Engineer: The target is a HAD-IA family hydrolase from Corynebacterium, with this sequence: MALLIFDIDGTLIDSQPGIEASIRRTLSAYSIPHPEPDWFRSVLGPKIEHTFASLGLGADAVAHYREHYVKNGISQARLYPGIAELLAELVDAGHTLATASNKQLTTAHLALDHFDIKHHFSHIGGTTPTLNSKAAIIGDVLSQLTRHDTTVMIGDRLHDVEGARSHSIPTIVVGWGYGNANEWSCGEAFAPTVADLRGLIP

The binder is a nanobody that starts as: QVQLVESGGGLVQAGDSLRLSCAASGRINSLSTMGWFRQAPGKERERVASIRSIFGSTDYADSVKGRFTISRDNAKRTLYLQMNTLKPEDTAVYYCAAARGNKYTYWGQGTQVTVSS

Predicted starting complex, target first:
Amino acid sequence: MALLIFDIDGTLIDSQPGIEASIRRTLSAYSIPHPEPDWFRSVLGPKIEHTFASLGLGADAVAHYREHYVKNGISQARLYPGIAELLAELVDAGHTLATASNKQLTTAHLALDHFDIKHHFSHIGGTTPTLNSKAAIIGDVLSQLTRHDTTVMIGDRLHDVEGARSHSIPTIVVGWGYGNANEWSCGEAFAPTVADLRGLIP
Amino acid sequence: QVQLVESGGGLVQAGDSLRLSCAASGRINSLSTMGWFRQAPGKERERVASIRSIFGSTDYADSVKGRFTISRDNAKRTLYLQMNTLKPEDTAVYYCAAARGNKYTYWGQGTQVTVSS
């Protein structure tokens, strides 16, 4: 039985509508012109601080964004089809589940609760002041859980692969999230659909 | 599309070793399991050994346990079967196969292994 570590945004939850809404709200509050719709695809996955820095905005804009996301943005996100069933099946098969997300830890808890999937996870990893990289967050997951014969990361972007490789953990890259064709080939395995992901896991 | 091409078969004497290779091409990173099957004349095809893609667990038919070893080289996209202490009963056409999910859907054309006494 394995430890399975999931990214949240782009893997479990389609966060794009909520992230876009919260960014647009924050830009309006700061009287910043809204970027073109295609721009929002490029900012899914990276830390929100990086996104706002690219627009010339700092910590107060990030705080405004996070407040709106917690209050409104989470409800505009969607669970990817088949994810709830997948997580239940994996627990029933005897796997231990955890998350490792660049999402702020408190927000990760709220999002997983909103979609009623938090109870499947033995550990929820997210960004904190001391855990501010995917690699550090994965390291925390490994320190909090018992040793497993096999550990696998499941994510949609290159930073999931790189973070897991820093711990010698292979990654299954999923095809339904925010990654592109170059990212689909960067991990140790690729799952185009949720059904394909289930087929890769014993 | 996945293509599988076996090589390494031949004629050997009982007690000898052989190593079979299976070159895989196409969209192989979505495969759950790869394996070796064999079919002797007049018999049904049987699973010899399998290895799960990313999880690496192996399984063997009872008749080959301790003598055969399945392995994979991801960089070379090659599946191997090391066959030691060969017996005449191991004579068969050996097939490389690959599965998505629980069903083997991709098959090589086979390579003949003949073990003389």

Where does it sit?

Analyst: The site lies mostly near the target's C-terminus. It includes strand residues L4, V152, I172 and F190, a helix carrying D196, G199 and L200, and loop residues such as P170, P192 and P202. Numbering is sequential along each chain, with no antibody scheme. All structures and binding outcomes here are computed, and none has been measured.

Engineer: What does S32M+F55A do to the nanobody?

Analyst: It gives a poorer predicted binder, in a different pose. In CDR2, F55 nestles among target residues A2, L4, T150, V152, L200, I201 and P202, whereas A55 only grazes G199 and L200. In CDR1, position 32 trades target L200 for E188. Losing the ring from a hydrophobic patch is a plausible cause, but the two substitutions are not separated.

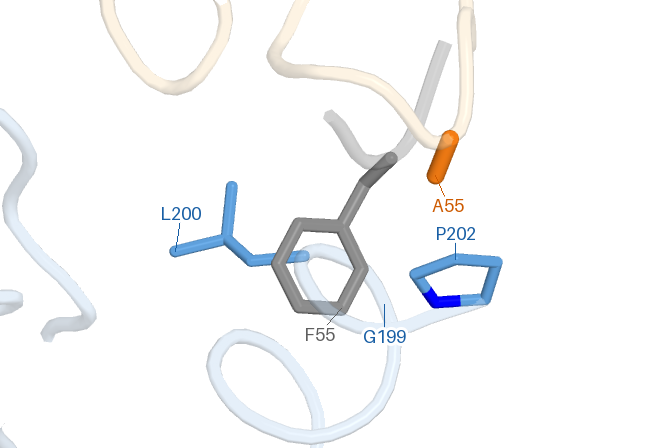
F55A near target G199, L200 and P202, with the old binder laid onto the new pose, the old side chain gray, the new orange and the target's residues blue. In every panel, a dashed line is a polar contact in that particular model; only those that persist from model to model count as bonds in the text.

Engineer: What about S32T?

Analyst: That is predicted to impair binding. Both side chains rest against target L200, but binder R52 loses its contact with target P202, and binder R100 its salt bridge to target D196. The added methyl group may nudge the neighbouring loops.

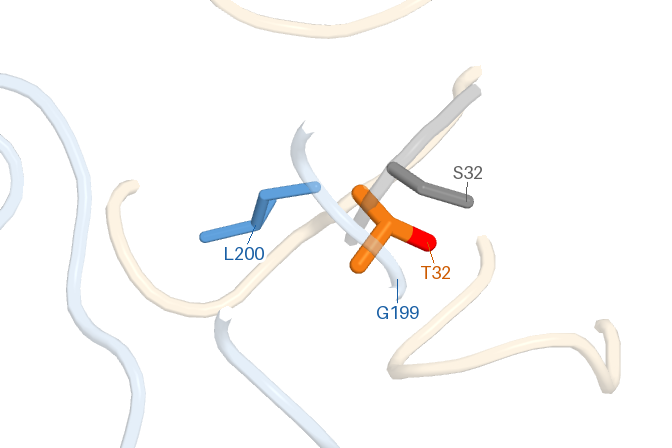
S32T beside target G199 and L200.

Engineer: And F55Y?

Analyst: By the model, this variant is far less likely to bind. No reliable pose emerges, so there are no new contacts to inspect. The largely nonpolar patch around F55 may be a costly place to bury a hydroxyl. The starting design remains the current lead.

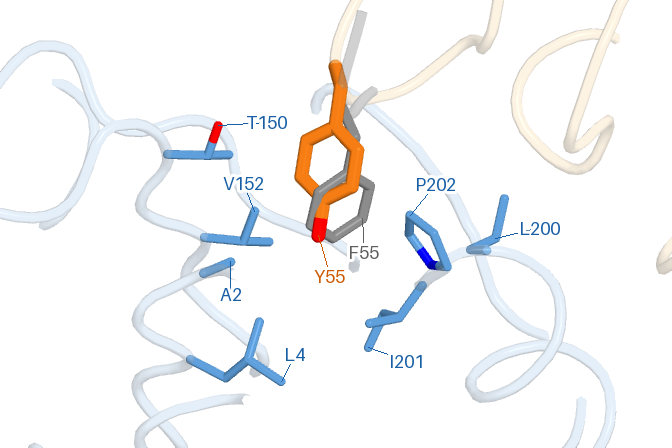
F55Y with target L4, V152, L200 and their neighbours.

Engineer: How does S57E+G101R fare?

Analyst: The predicted effect is positive, and both substitutions enter the current lead. S57 in CDR2 has no stable partner, while E57 lies against target P202. G101 in CDR3 only brushes target G199, while R101 hydrogen-bonds to T193, packs against A195 and D196, and forms a salt bridge with D196. Binder F55 loses target A2. Arginine seems well suited to this acidic spot, though neither substitution can take the credit alone.

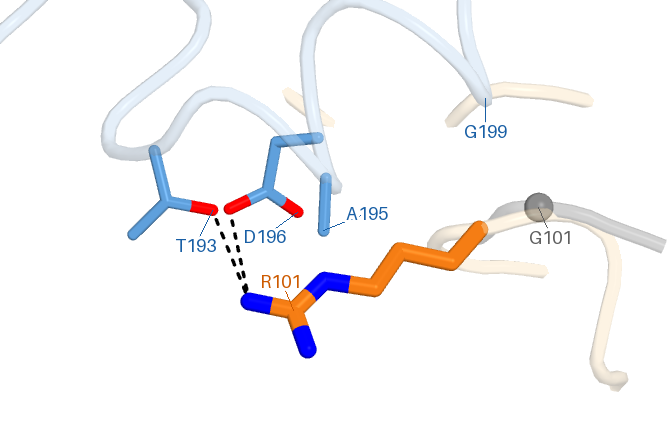
G101R with target T193, A195, D196 and G199.

Engineer: What happens with N102Y?

Analyst: Predicted binding weakens. N102 in CDR3 makes only glancing contact with target G199, and tyrosine packs against that residue. The contacts don't explain the decline.

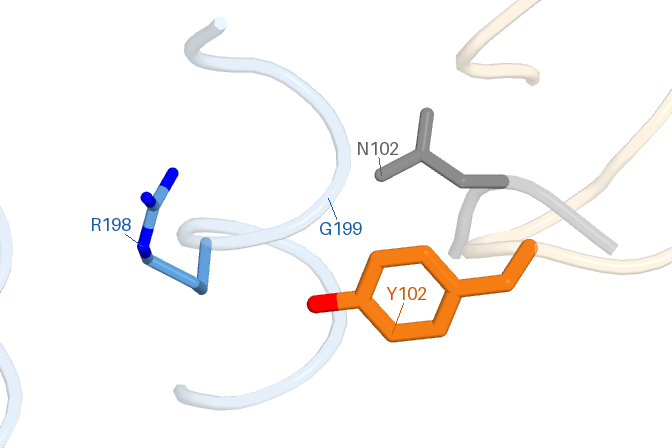
N102Y next to target R198 and G199.

Engineer: And R52L, in CDR2?

Analyst: It is a much poorer predicted binder. R52 hydrogen-bonds to the backbone of target G199 and L200 and leans on P202. With leucine, the nanobody cannot be placed with confidence, perhaps because a shorter, nonpolar side chain cannot supply those bonds.

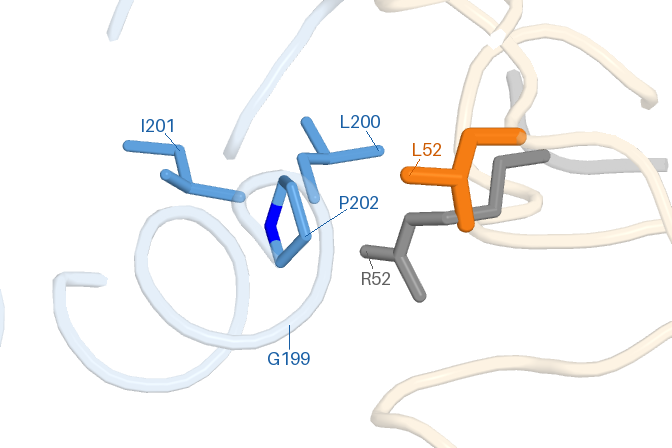
R52L with target G199, L200, I201 and P202.

Engineer: What does R100Y do?

Analyst: It is predicted to impair binding severely. The salt bridge from this CDR3 position to target D196 becomes a hydrogen bond with some packing. Binder F55 regains target A2, while binder R101 loses target A195. A neutral partner for D196 seems a poor replacement for a positive one.

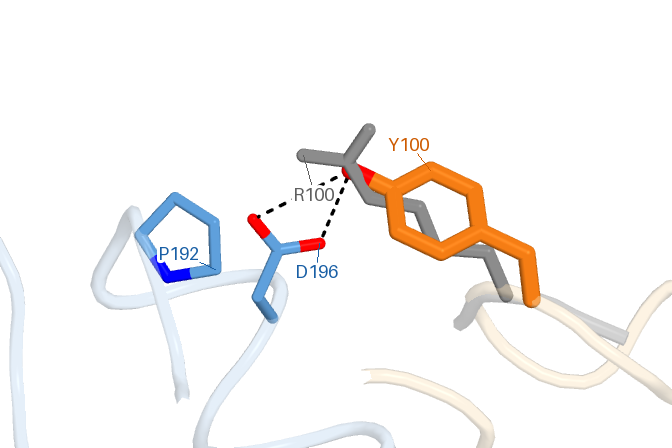
R100Y near target P192 and D196.

Engineer: How about I54V?

Analyst: This is a better predicted binder, and it becomes the current lead. I54 in CDR2 contacts target P170 and I172, while valine keeps P170 and exchanges I172 for V152. Still hydrophobic and branched but one carbon smaller, it may settle more easily beside binder F55.

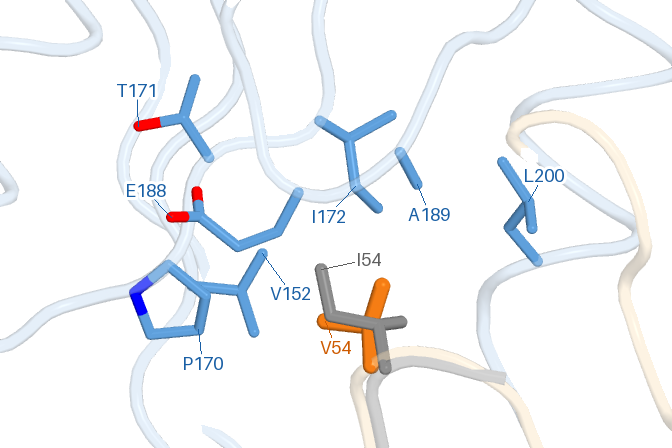
I54V among target residues including V152, P170 and I172.

Engineer: What does N102Y do with V54 present?

Analyst: The predicted effect is negative. In this lead, N102 hydrogen-bonds to the backbone of target G199, and tyrosine replaces that bond with packing. The loss may contribute, although tyrosine also fares worse when there is no bond to lose.

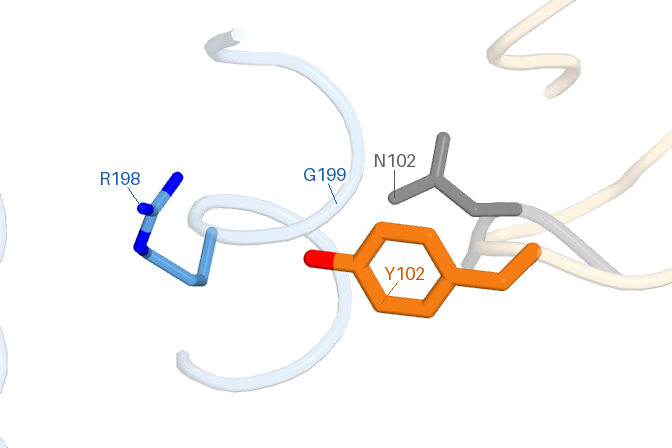
N102Y beside target R198 and G199.

Engineer: And S30V, in CDR1?

Analyst: It is predicted to improve binding, so V30 joins the current lead. Serine hydrogen-bonds to the backbone of target F190, whereas valine lies against F190 and P192. Covering those nonpolar rings is probably worth more than a hydrogen bond for which water can compete.

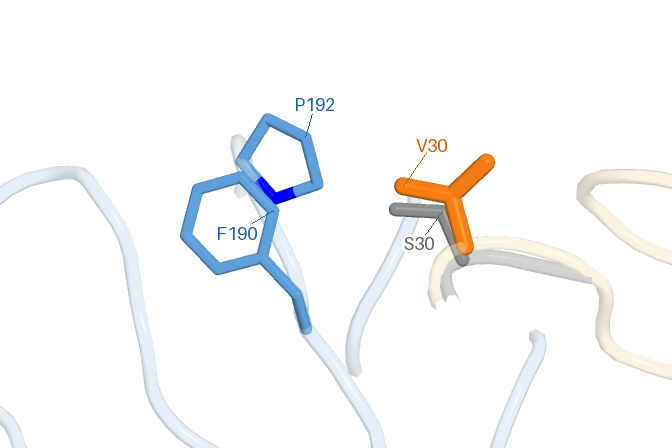
S30V with target F190 and P192.

Engineer: Suppose N102Y is added to that lead?

Analyst: The variant is less likely to bind, by the model. Again the hydrogen bond to the target's G199 backbone gives way to packing, which suggests that a bulky ring offers no advantage here.

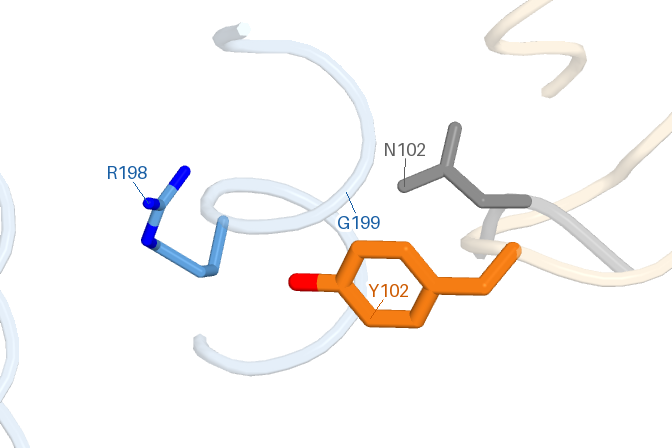
N102Y alongside target R198 and G199.

Engineer: And R100Y on the same lead?

Analyst: It makes a poorer predicted binder. Y100 hydrogen-bonds to target D196 in place of the salt bridge, and neighbouring R101 stops packing against target A195 and D196. R100 may therefore both supply charge and help position R101.

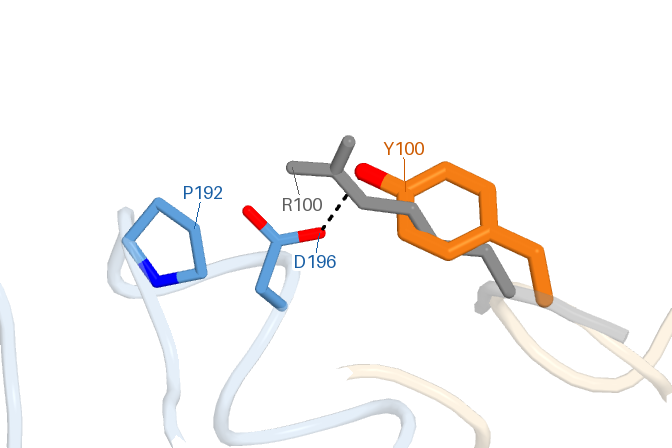
R100Y with target P192 and D196.

Engineer: What about R52W+N102Y?

Analyst: Together they are predicted to impair binding. W52 lies along target L200, I201 and P202 but lacks arginine's bonds to the G199 and L200 backbone. Y102 packs against target G199 and hydrogen-bonds to the backbone of R198 instead of G199. Binder R101 also loses target A195. Since N102Y is unfavourable alone, tryptophan's own effect is unclear.

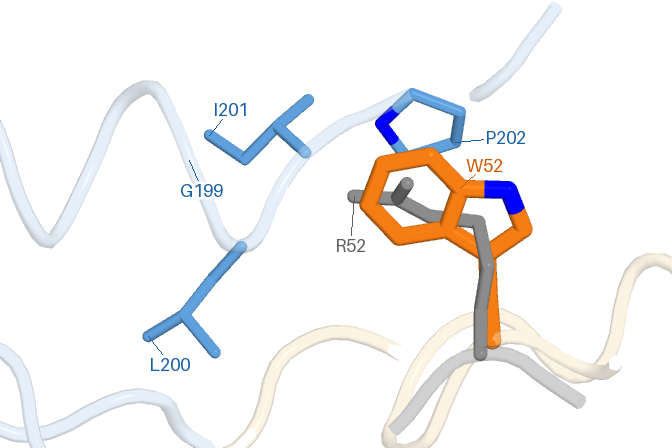
R52W with target G199, L200, I201 and P202.

Engineer: How does F55Y fare in the current lead?

Analyst: Its predicted effect is negative. Tyrosine keeps target A2, T150, V152 and P202 but loses L4, L200 and I201. Binder V54 gains target I172, while R52 loses its bond to the target's L200 backbone and E57 its contact with P202. The hydroxyl may keep the ring from seating fully, disturbing the rest of CDR2.

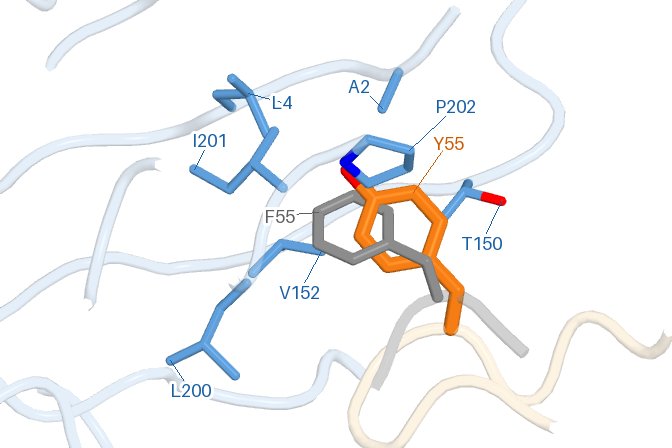
F55Y amid target A2, L4, T150, V152, L200, I201 and P202.

Engineer: And R52L in this background?

Analyst: Binding is far less likely, by the model. Arginine's bonds to the target's G199 and L200 backbone are impossible for leucine, and the variant has no dependable pose. The substitutions carried forward apparently cannot compensate.

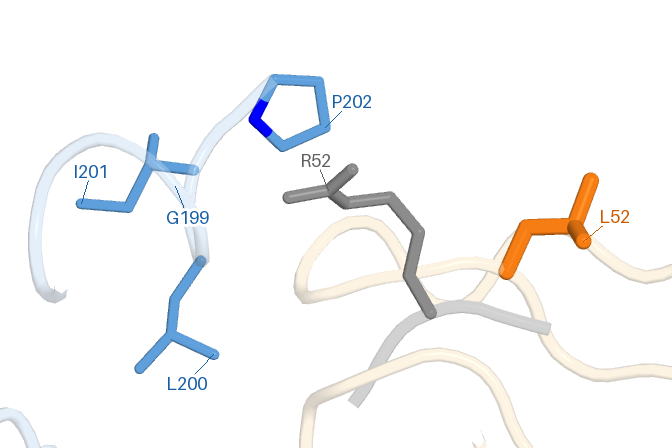
R52L near target G199, L200, I201 and P202.

Engineer: Which design comes out best overall?

Analyst: The one carrying S30V+I54V+S57E+G101R. It is a far better predicted binder than the start, with a confidently modelled interface. Its sequence is: QVQLVESGGGLVQAGDSLRLSCAASGRINVLSTMGWFRQAPGKERERVASIRSVFGETDYADSVKGRFTISRDNAKRTLYLQMNTLKPEDTAVYYCAAARRNKYTYWGQGTQVTVSS

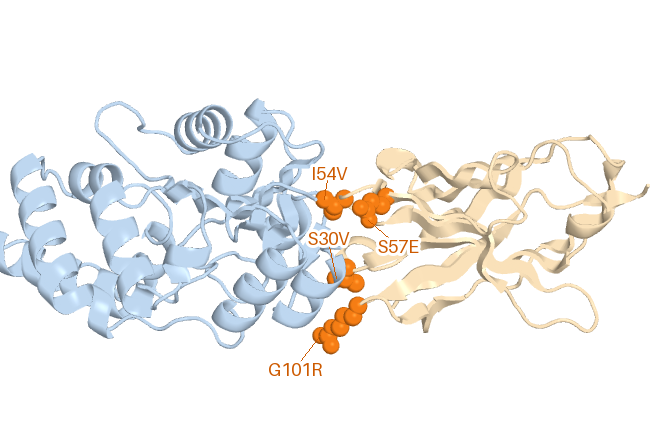
The whole final complex, with the target pale blue, the binder pale orange and the side chains that differ from the start as orange spheres.

Engineer: So what does this target want from a binder?

Analyst: The predictions favor a hydrophobic centre with polar anchors beside it. In CDR2, that means phenylalanine at 55 against the target patch around L4, V152 and L200, a compact valine at 54, and arginine at 52 to reach the backbone of target G199 and L200. E57 touches target P202, though its separate value is unknown.

In CDR1, they favor valine at 30 over target F190 and P192, next to binder N29's backbone bond with F190, and a small serine at 32. In CDR3, they favor arginines at 100 and 101 facing target D196, with R101 judged only alongside E57, and asparagine at 102 by the target's G199 backbone.

They argue against adding a hydroxyl to the ring at 55, enlarging 32, or putting tyrosine at 102. Leucine at 52 and tyrosine at 100, each replacing an anchoring arginine, are also substitutions to avoid.